# Substitutions in a nanobody directed at a CRM domain-containing protein

The surface covered by this nanobody (VHH) consisted mainly of two helical stretches and their adjoining loops on a CRM domain-containing protein from Spirochaetaceae. It combined nonpolar side chains, exposed backbone and several charged residues. All structures and binding effects described here were computed, and none was measured.

Target sequence: MNNTMAEELNSGARKFLSAKASLIKPVVMLGKEGATPQLIKALEEALRAHELVKLRFVDYKEDRKTIAAELARGVDARLVRIIGNVAVYYRPHEEPEKRRYTLPE

Starting nanobody: EVQLLESGGGEVQPGGSLRLSCAASGFTFSSYLMSWYRQAPGKQREWVSTITRKSVPFYAESVKGRFTISRDNAKNTLYLQMSSLRAEDTAVYYCAAEDTLPPLDYNEEYWGQGTLVTVKP

In silico complex, binder last:
């Protein structure tokens, strides 16, 4: 069965990923130039490498909720949560055996 | 061989509209991040808009609300619908394609030759 619907993280998965995210540092920064191609590419690379990624809003803080959601859709990632000026993204590796996180059921 | 061919530039009055097209060939268009840039005389090239592989658009603040980027993966074509044009939008507009897949240690971006947009005073 093809998974044609957008999958939402259940509350257990969100709690698990949020706890894991507390142990990592932001590696992508959104500055005054906004969601440029370079930012989107950096986010893609970080997600490919780490699956769970923090992005810090250095600028556009009043628009962070909207921008974070747009970025999540743009890179096909789940927006786990926003904590202050930090957005937490999750995108598992396409091959299940290479995934770094095992989400609770 | 990669080719990006822009068209649709021309002269327009302030407040007018133009639609730019960028015909792409030589790569898997649907797998690339696609962008418009522009360069006005005497200025550095500046980013205008980007549309992701998932067709999610992003805009520079100076054009947000006036320009709409879109892509047609079936026609391998990128578009920029420009409206409410102003004198400061006068520039050569460039289509660009970026591969987001590894390896990223080469200059893996492709550029068109540009199309001139002139907004008359």
């Amino acid at each position: 069965m093809n998974n044609t619907m957008a999958e939402e993280l259940n509350s257990g998965a969100r709690k698990f990923l949020s706890a894991k995210a507390s142990l990592i540092k932001p590696v992508v920064m959104l500055g005054k130039e906004g969601a440029t191609p370079q930012l989107i590419k950096a986010l893609e690379e970080a997600l490919r490498a780490h699956e769970l990624v923090k992005l810090r809003f250095v600028d556009y803080k009043e628009d962070r909720k909207t921008i974070a959601a747009e970025l999540a859709r743009g890179v096909d990632a789940r927006l786990v949560r926003i904590i202050g000026n930090v957005a937490v993204y999750y995108r598992p590796h396409e091959e299940p055996e290479k995934r770094r996180y095992t989400l609770p059921e | 061989e990669v080719q990006l061919l822009e068209s649709g530039g021309g002269e327009v009055q302030p407040g007018g509209s133009l639609r730019l097209s960028c015909a792409a060939s030589g790569f898997t268009f649907s797998s690339y991040l696609m962008s418009w840039y522009r360069q006005a005389p005497g200025k550095q090239r500046e980013w205008v808009s980007t549309i992701t592989r998932k067709s999610v658009p992003f805009y520079a603040e100076s054009v947000k609300g006036r320009f709409t980027i879109s892509r047609d993966n079936a026609k391998n074509t990128l578009y920029l619908q420009m409206s409410s044009l102003r004198a400061e939008d006068t520039a050569v507009y460039y289509c660009a394609a970026e591969d987001t897949l590894p390896p990223l240690d080469y200059n893996e971006e492709y550029w068109g030759q540009g199309t001139l947009v002139t907004v008359k005073p």

Residues are numbered sequentially along each chain, without an antibody numbering scheme. In the starting model, the binder's CDR2 lay across target Ile40 and the stretch from Glu70 to Asp76, while CDR3 reached target Glu45 and Arg48. Each candidate carried one substitution and was compared with the working design, the best sequence up to that point.

## 1. V56Y

Binder Val56, in CDR2, rested against target Glu70, Arg73 and Gly74. With V56Y, the predicted association with the target deteriorated sharply. The variant could not be placed reliably, so its contacts were unknown. A large aromatic ring probably did not fit where valine lay close to the helix.

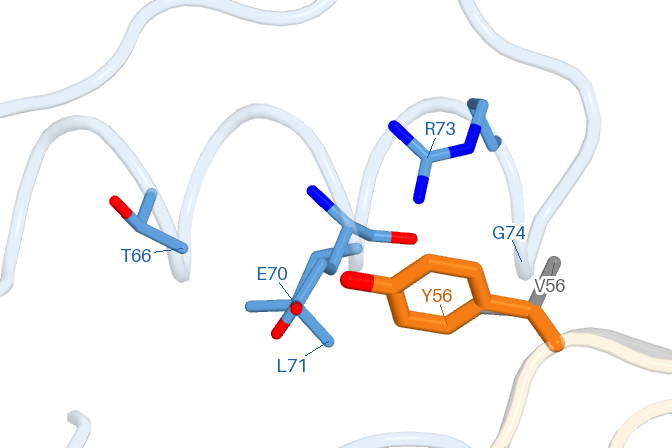
V56Y overlaid on the earlier design's pose, with the old side chain in gray, the new one in orange, and target Thr66, Glu70, Leu71, Arg73 and Gly74 in blue. Only one of the repeated predictions is pictured each time, with dashes for its possible hydrogen bonds; the discussion ignores those that don't recur across predictions.

## 2. F58Y

Binder Phe58, also in CDR2, bridged both helical stretches by touching target Ala35, Ile40, Glu70 and Leu71. In models of the complex, the F58Y variant bound far less favorably than the working design. No dependable pose emerged. Tyrosine adds only a hydroxyl, which suggested that this largely nonpolar site lacked either room or a hydrogen-bond partner for it.

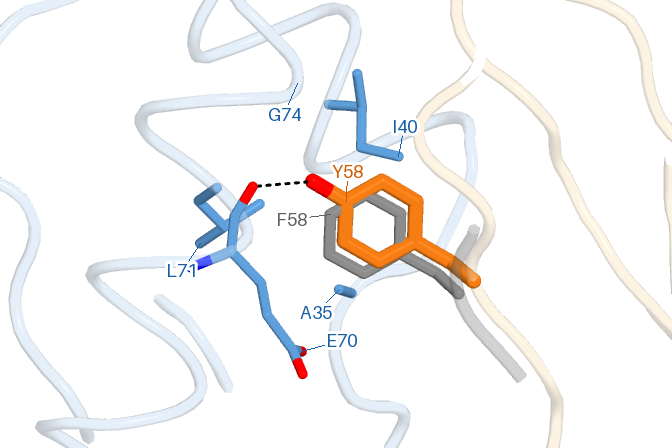
F58Y with target Ala35, Ile40, Glu70, Leu71 and Gly74.

## 3. V56I

V56I lengthened the CDR2 valine that met target Glu70, Arg73 and Gly74. Carrying it, the binder was impaired in predicted binding relative to the working design. Its placement was uncertain. Isoleucine preserves the branching and nonpolar character of valine, so the extra carbon was the likely difficulty.

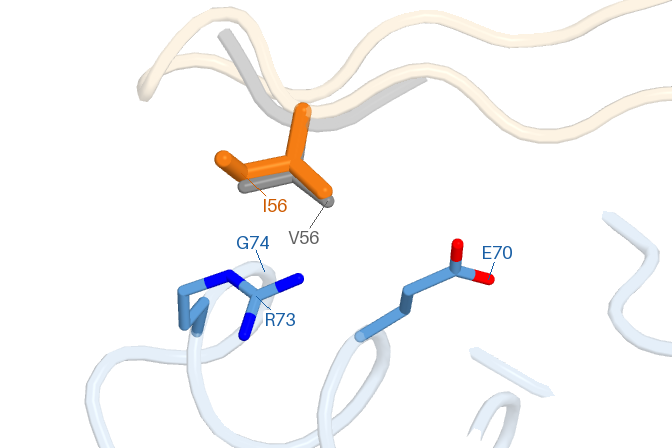
V56I beside target Glu70, Arg73 and Gly74.

## 4. T52S

Binder Thr52, in CDR2, contacted target Ile40 and Gly74 and hydrogen-bonded to the Gly74 backbone. For T52S, the model indicated impaired binding. It gave no well-defined complex. Serine keeps the hydroxyl but lacks the methyl group, which may have supplied packing and oriented the hydrogen bond.

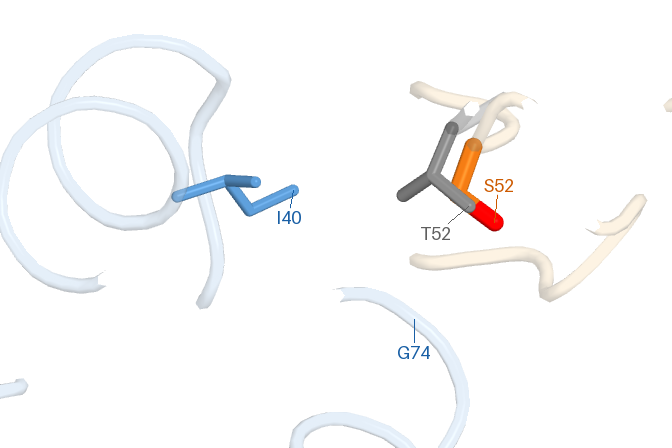
T52S with target Ile40 and Gly74.

## 5. L104I

Binder Leu104, in CDR3, lay against target Glu45. Here L104I kept predicted binding about steady, and leucine was retained. Isoleucine touched the same glutamate, suggesting that this contact was indifferent to where the side chain branched.

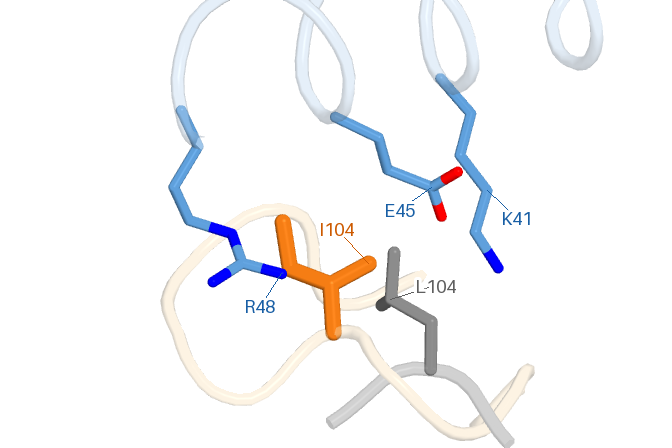
L104I near target Lys41, Glu45 and Arg48, with the old binder overlaid on the new pose.

## 6. F58A

F58A removed the CDR2 ring that sat among target Ala35, Ile40, Glu70 and Leu71. When it was introduced, much looser binding was predicted. The binder had no trustworthy position on the target. A methyl group presumably could not span the space that the ring had filled.

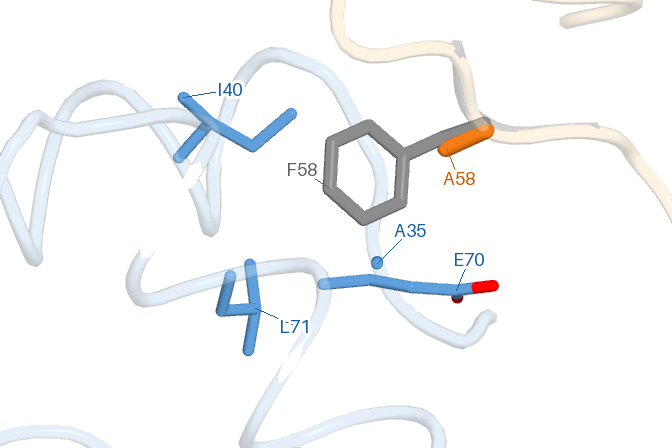
F58A overlaid on the earlier design's pose, with target Ala35, Ile40, Glu70 and Leu71.

## 7. E98M

Binder Glu98, in CDR3, only grazed target Pro37 and Lys41. With E98M, the computed association improved, and this candidate became the working design. Methionine packed against both residues. Although a nearby lysine might seem to call for an acidic partner, the proline ring and the lysine's hydrocarbon stem probably offered a better surface for a flexible, nonpolar side chain.

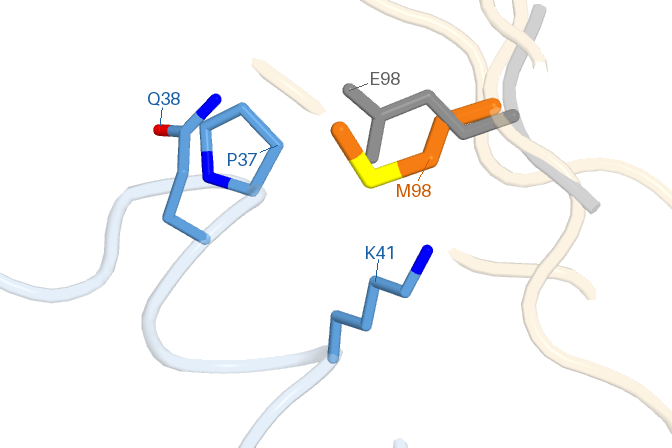
E98M with target Pro37, Gln38 and Lys41.

## 8. F58Y in the E98M background

F58Y was examined again with Met98 present, at the CDR2 position touching target Ala35, Ile40, Glu70 and Leu71. In the modelled complex, this variant bound much less favorably than the working design. Its pose was again unresolved. The added CDR3 packing apparently did not offset the cost of the hydroxyl.

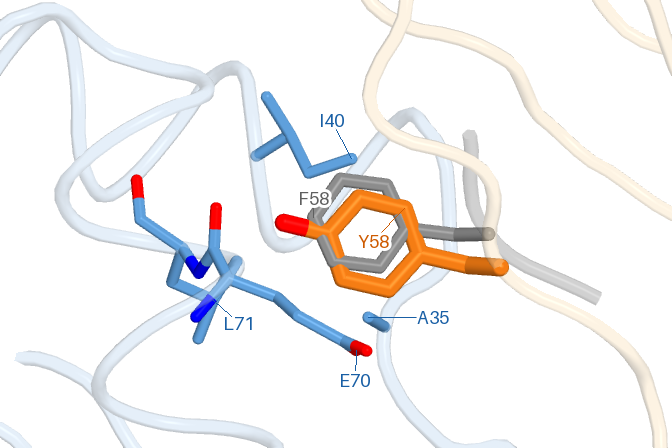
F58Y among target Ala35, Ile40, Glu70 and Leu71.

## 9. S35N

Binder Ser35, in CDR1, made marginal contact with target Pro37. Carrying S35N, the binder was essentially unchanged in predicted binding, and the substitution was not kept. Asparagine reached far enough to pack against the proline. A polar amide may have gained little from lying on that nonpolar ring.

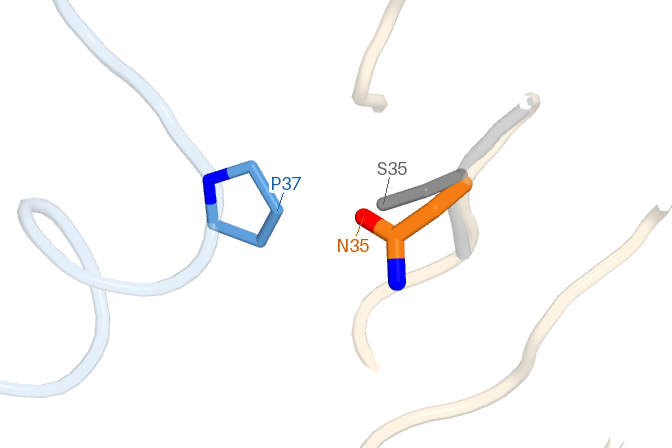
S35N beside target Pro37.

## 10. F58V

F58V placed a small, branched side chain at the CDR2 position that met target Ala35, Ile40, Glu70 and Leu71. The model returned severely impaired binding. No new contacts could be assigned with confidence. Nonpolar character alone seemed insufficient, probably because valine lacks the reach and flat face of phenylalanine.

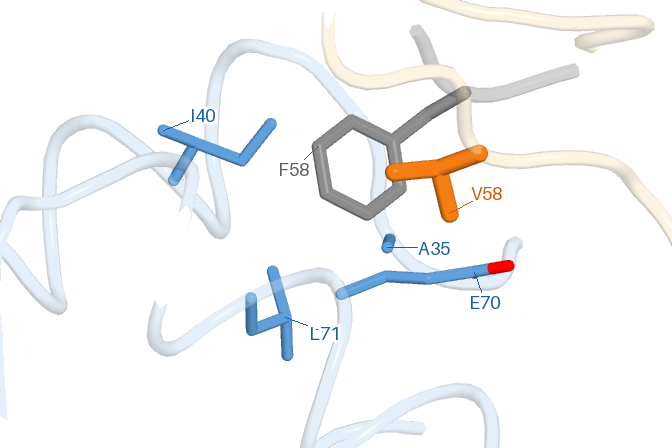
F58V with target Ala35, Ile40, Glu70 and Leu71.

## 11. L101Q

Binder Leu101, in CDR3, lightly brushed target Arg48. Here L101Q left computed binding roughly level, and the working design stayed as it was. Glutamine formed no persistent contact with the target, consistent with a peripheral side chain that contributed little in either form.

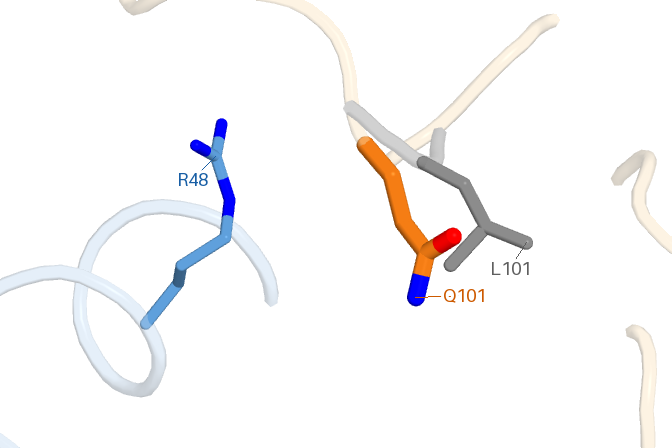
L101Q near target Arg48.

## 12. P102L

Binder Pro102, in CDR3, rested on target Arg48. Introducing P102L gave tighter predicted binding, and it joined E98M in the working design. The new leucine only skimmed target Lys41 and Arg48, but binder Leu104 gained packing against Lys41 and a backbone hydrogen bond to target Glu45. The benefit was therefore probably indirect: proline restricts the backbone, and its removal may have let the loop settle against the helix.

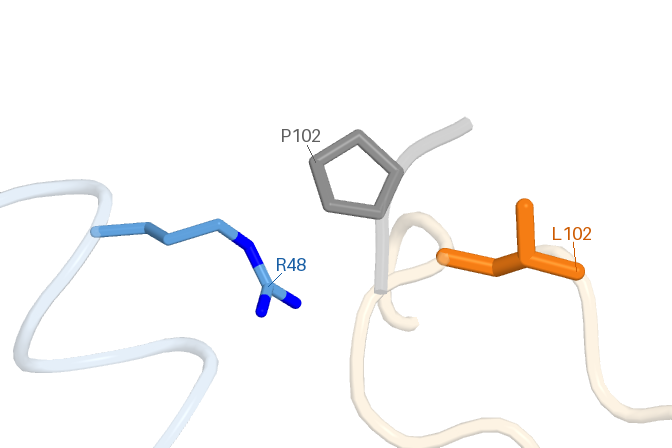
P102L beside target Arg48.

## 13. K54V

Binder Lys54, in CDR2, touched target Gly74 and Asp76 in the working design, without the salt bridge to Asp76 seen in the starting model. With K54V, the predicted association deteriorated. Valine kept only the Gly74 contact. It probably suffered from giving up Asp76 while offering no polar group to the nearby target backbone in exchange.

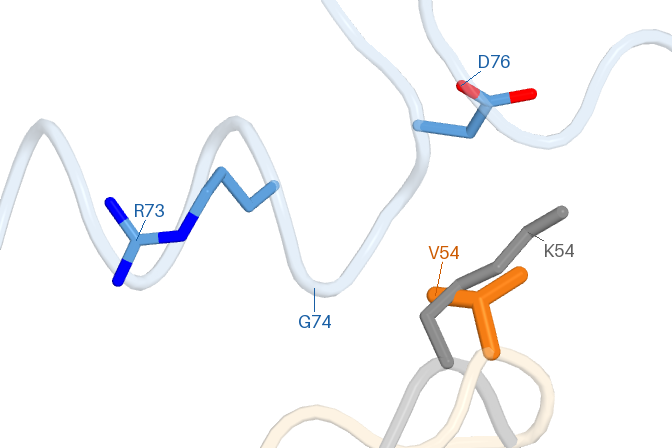
K54V with target Arg73, Gly74 and Asp76.

## 14. T100K

Binder Thr100, in CDR3, lay against target Lys41 and made a backbone hydrogen bond to target Arg48. In models of the complex, the T100K variant bound far less favorably than the working design. Lysine made backbone hydrogen bonds to both residues, and it packed and formed a salt bridge with target Glu44. Binder Arg53, however, lost its own salt bridge to Glu44, along with its proximity to the like-charged target Arg91. The new lysine may thus have competed for an acid that helped anchor CDR2.

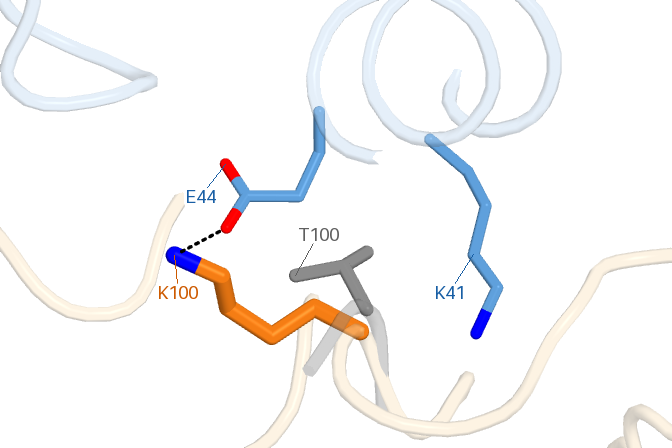
T100K with target Lys41 and Glu44.

## 15. K54T

K54T replaced the CDR2 lysine that contacted target Gly74 and Asp76. Carrying it, the binder was improved in predicted binding and became the working design. Threonine hydrogen-bonded to the backbone of target Arg73 and Gly74, and binder Arg53 gained a hydrogen bond to the backbone of target Val75. Because valine has nearly the same shape, the hydroxyl was the likely source of the advantage. Backbone carbonyls near the end of a helix are often free to accept such bonds.

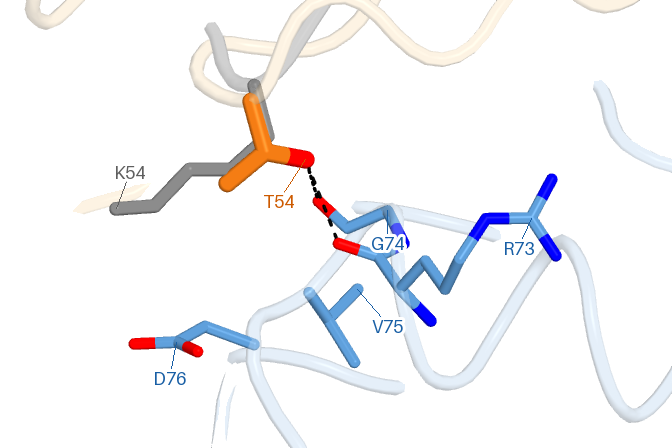
K54T with target Arg73, Gly74, Val75 and Asp76.

## 16. T52I

Binder Thr52, in CDR2, still touched target Ile40 and Gly74 and hydrogen-bonded to the Gly74 backbone. For T52I, the model indicated greatly impaired binding. The arrangement of the complex was left in doubt. Isoleucine cannot make the side-chain hydrogen bond, and its added bulk may also have crowded the helix.

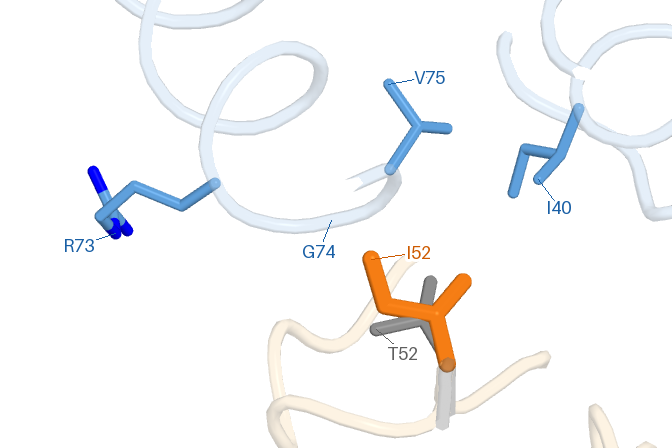
T52I overlaid on the earlier design's pose, with target Ile40, Arg73, Gly74 and Val75.

## 17. F58N

F58N exchanged the CDR2 ring contacting target Ala35, Ile40, Glu70 and Leu71 for a short amide. Here the substitution lowered predicted binding drastically. No reliable binding geometry was obtained. Being both smaller and more polar, asparagine was presumably a poor match for the isoleucine and leucine at this site.

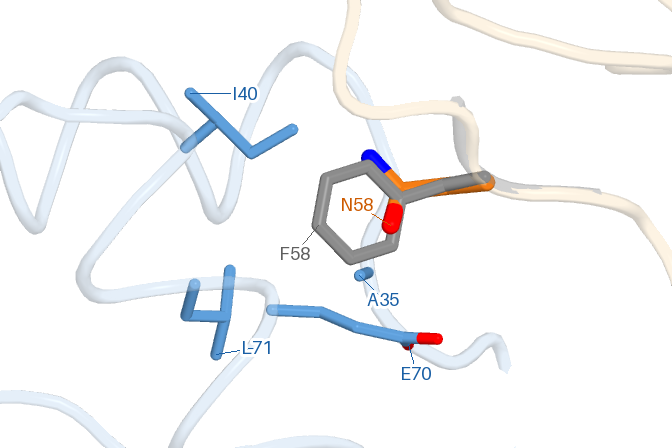
F58N overlaid on the earlier design's pose, with target Ala35, Ile40, Glu70 and Leu71.

## The highest-ranked design

The best design of the series carried K54T, E98M and P102L. Its predicted binding was far better than that of the starting nanobody, and its interface was modelled with confidence.

Final nanobody: EVQLLESGGGEVQPGGSLRLSCAASGFTFSSYLMSWYRQAPGKQREWVSTITRTSVPFYAESVKGRFTISRDNAKNTLYLQMSSLRAEDTAVYYCAAMDTLLPLDYNEEYWGQGTLVTVKP

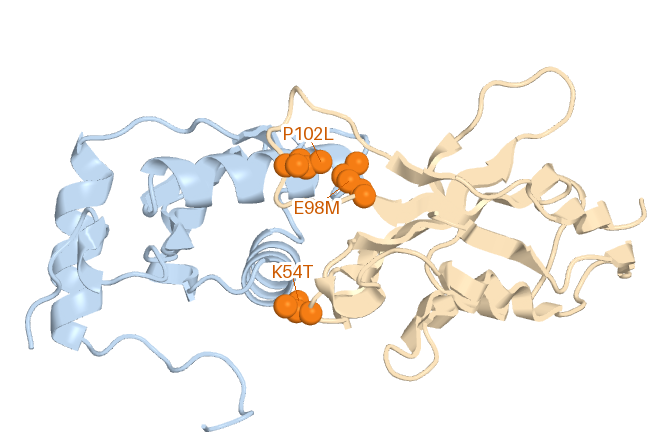
The whole final complex, with the target in pale blue, the binder in pale orange and the side chains that differ from the start as orange spheres.

## What the predictions favored

The predictions favored a closely fitted CDR2. Binder Phe58, set among target Ala35, Ile40, Glu70 and Leu71, was strongly preferred to tyrosine, alanine, valine and asparagine. Binder position 52 appeared to need both the hydroxyl and the methyl of threonine, and position 56 did better with compact valine than with either larger residue. At binder position 54, threonine, which bonded to the target backbone, outranked both lysine and valine.

In CDR3, the models favored nonpolar methionine at position 98, against target Pro37 and Lys41, and leucine over proline at position 102, probably for its effect on the loop. The single substitutions at binder positions 35, 101 and 104 made little difference. Binder Leu33, Trp47 and Thr50 also covered target Pro37, but their importance was untested.

On these predictions, a binder for this surface should avoid altering the Phe58 ring, enlarging positions 52 or 56, or placing at position 100 a lysine that could compete with its own Arg53 for target Glu44.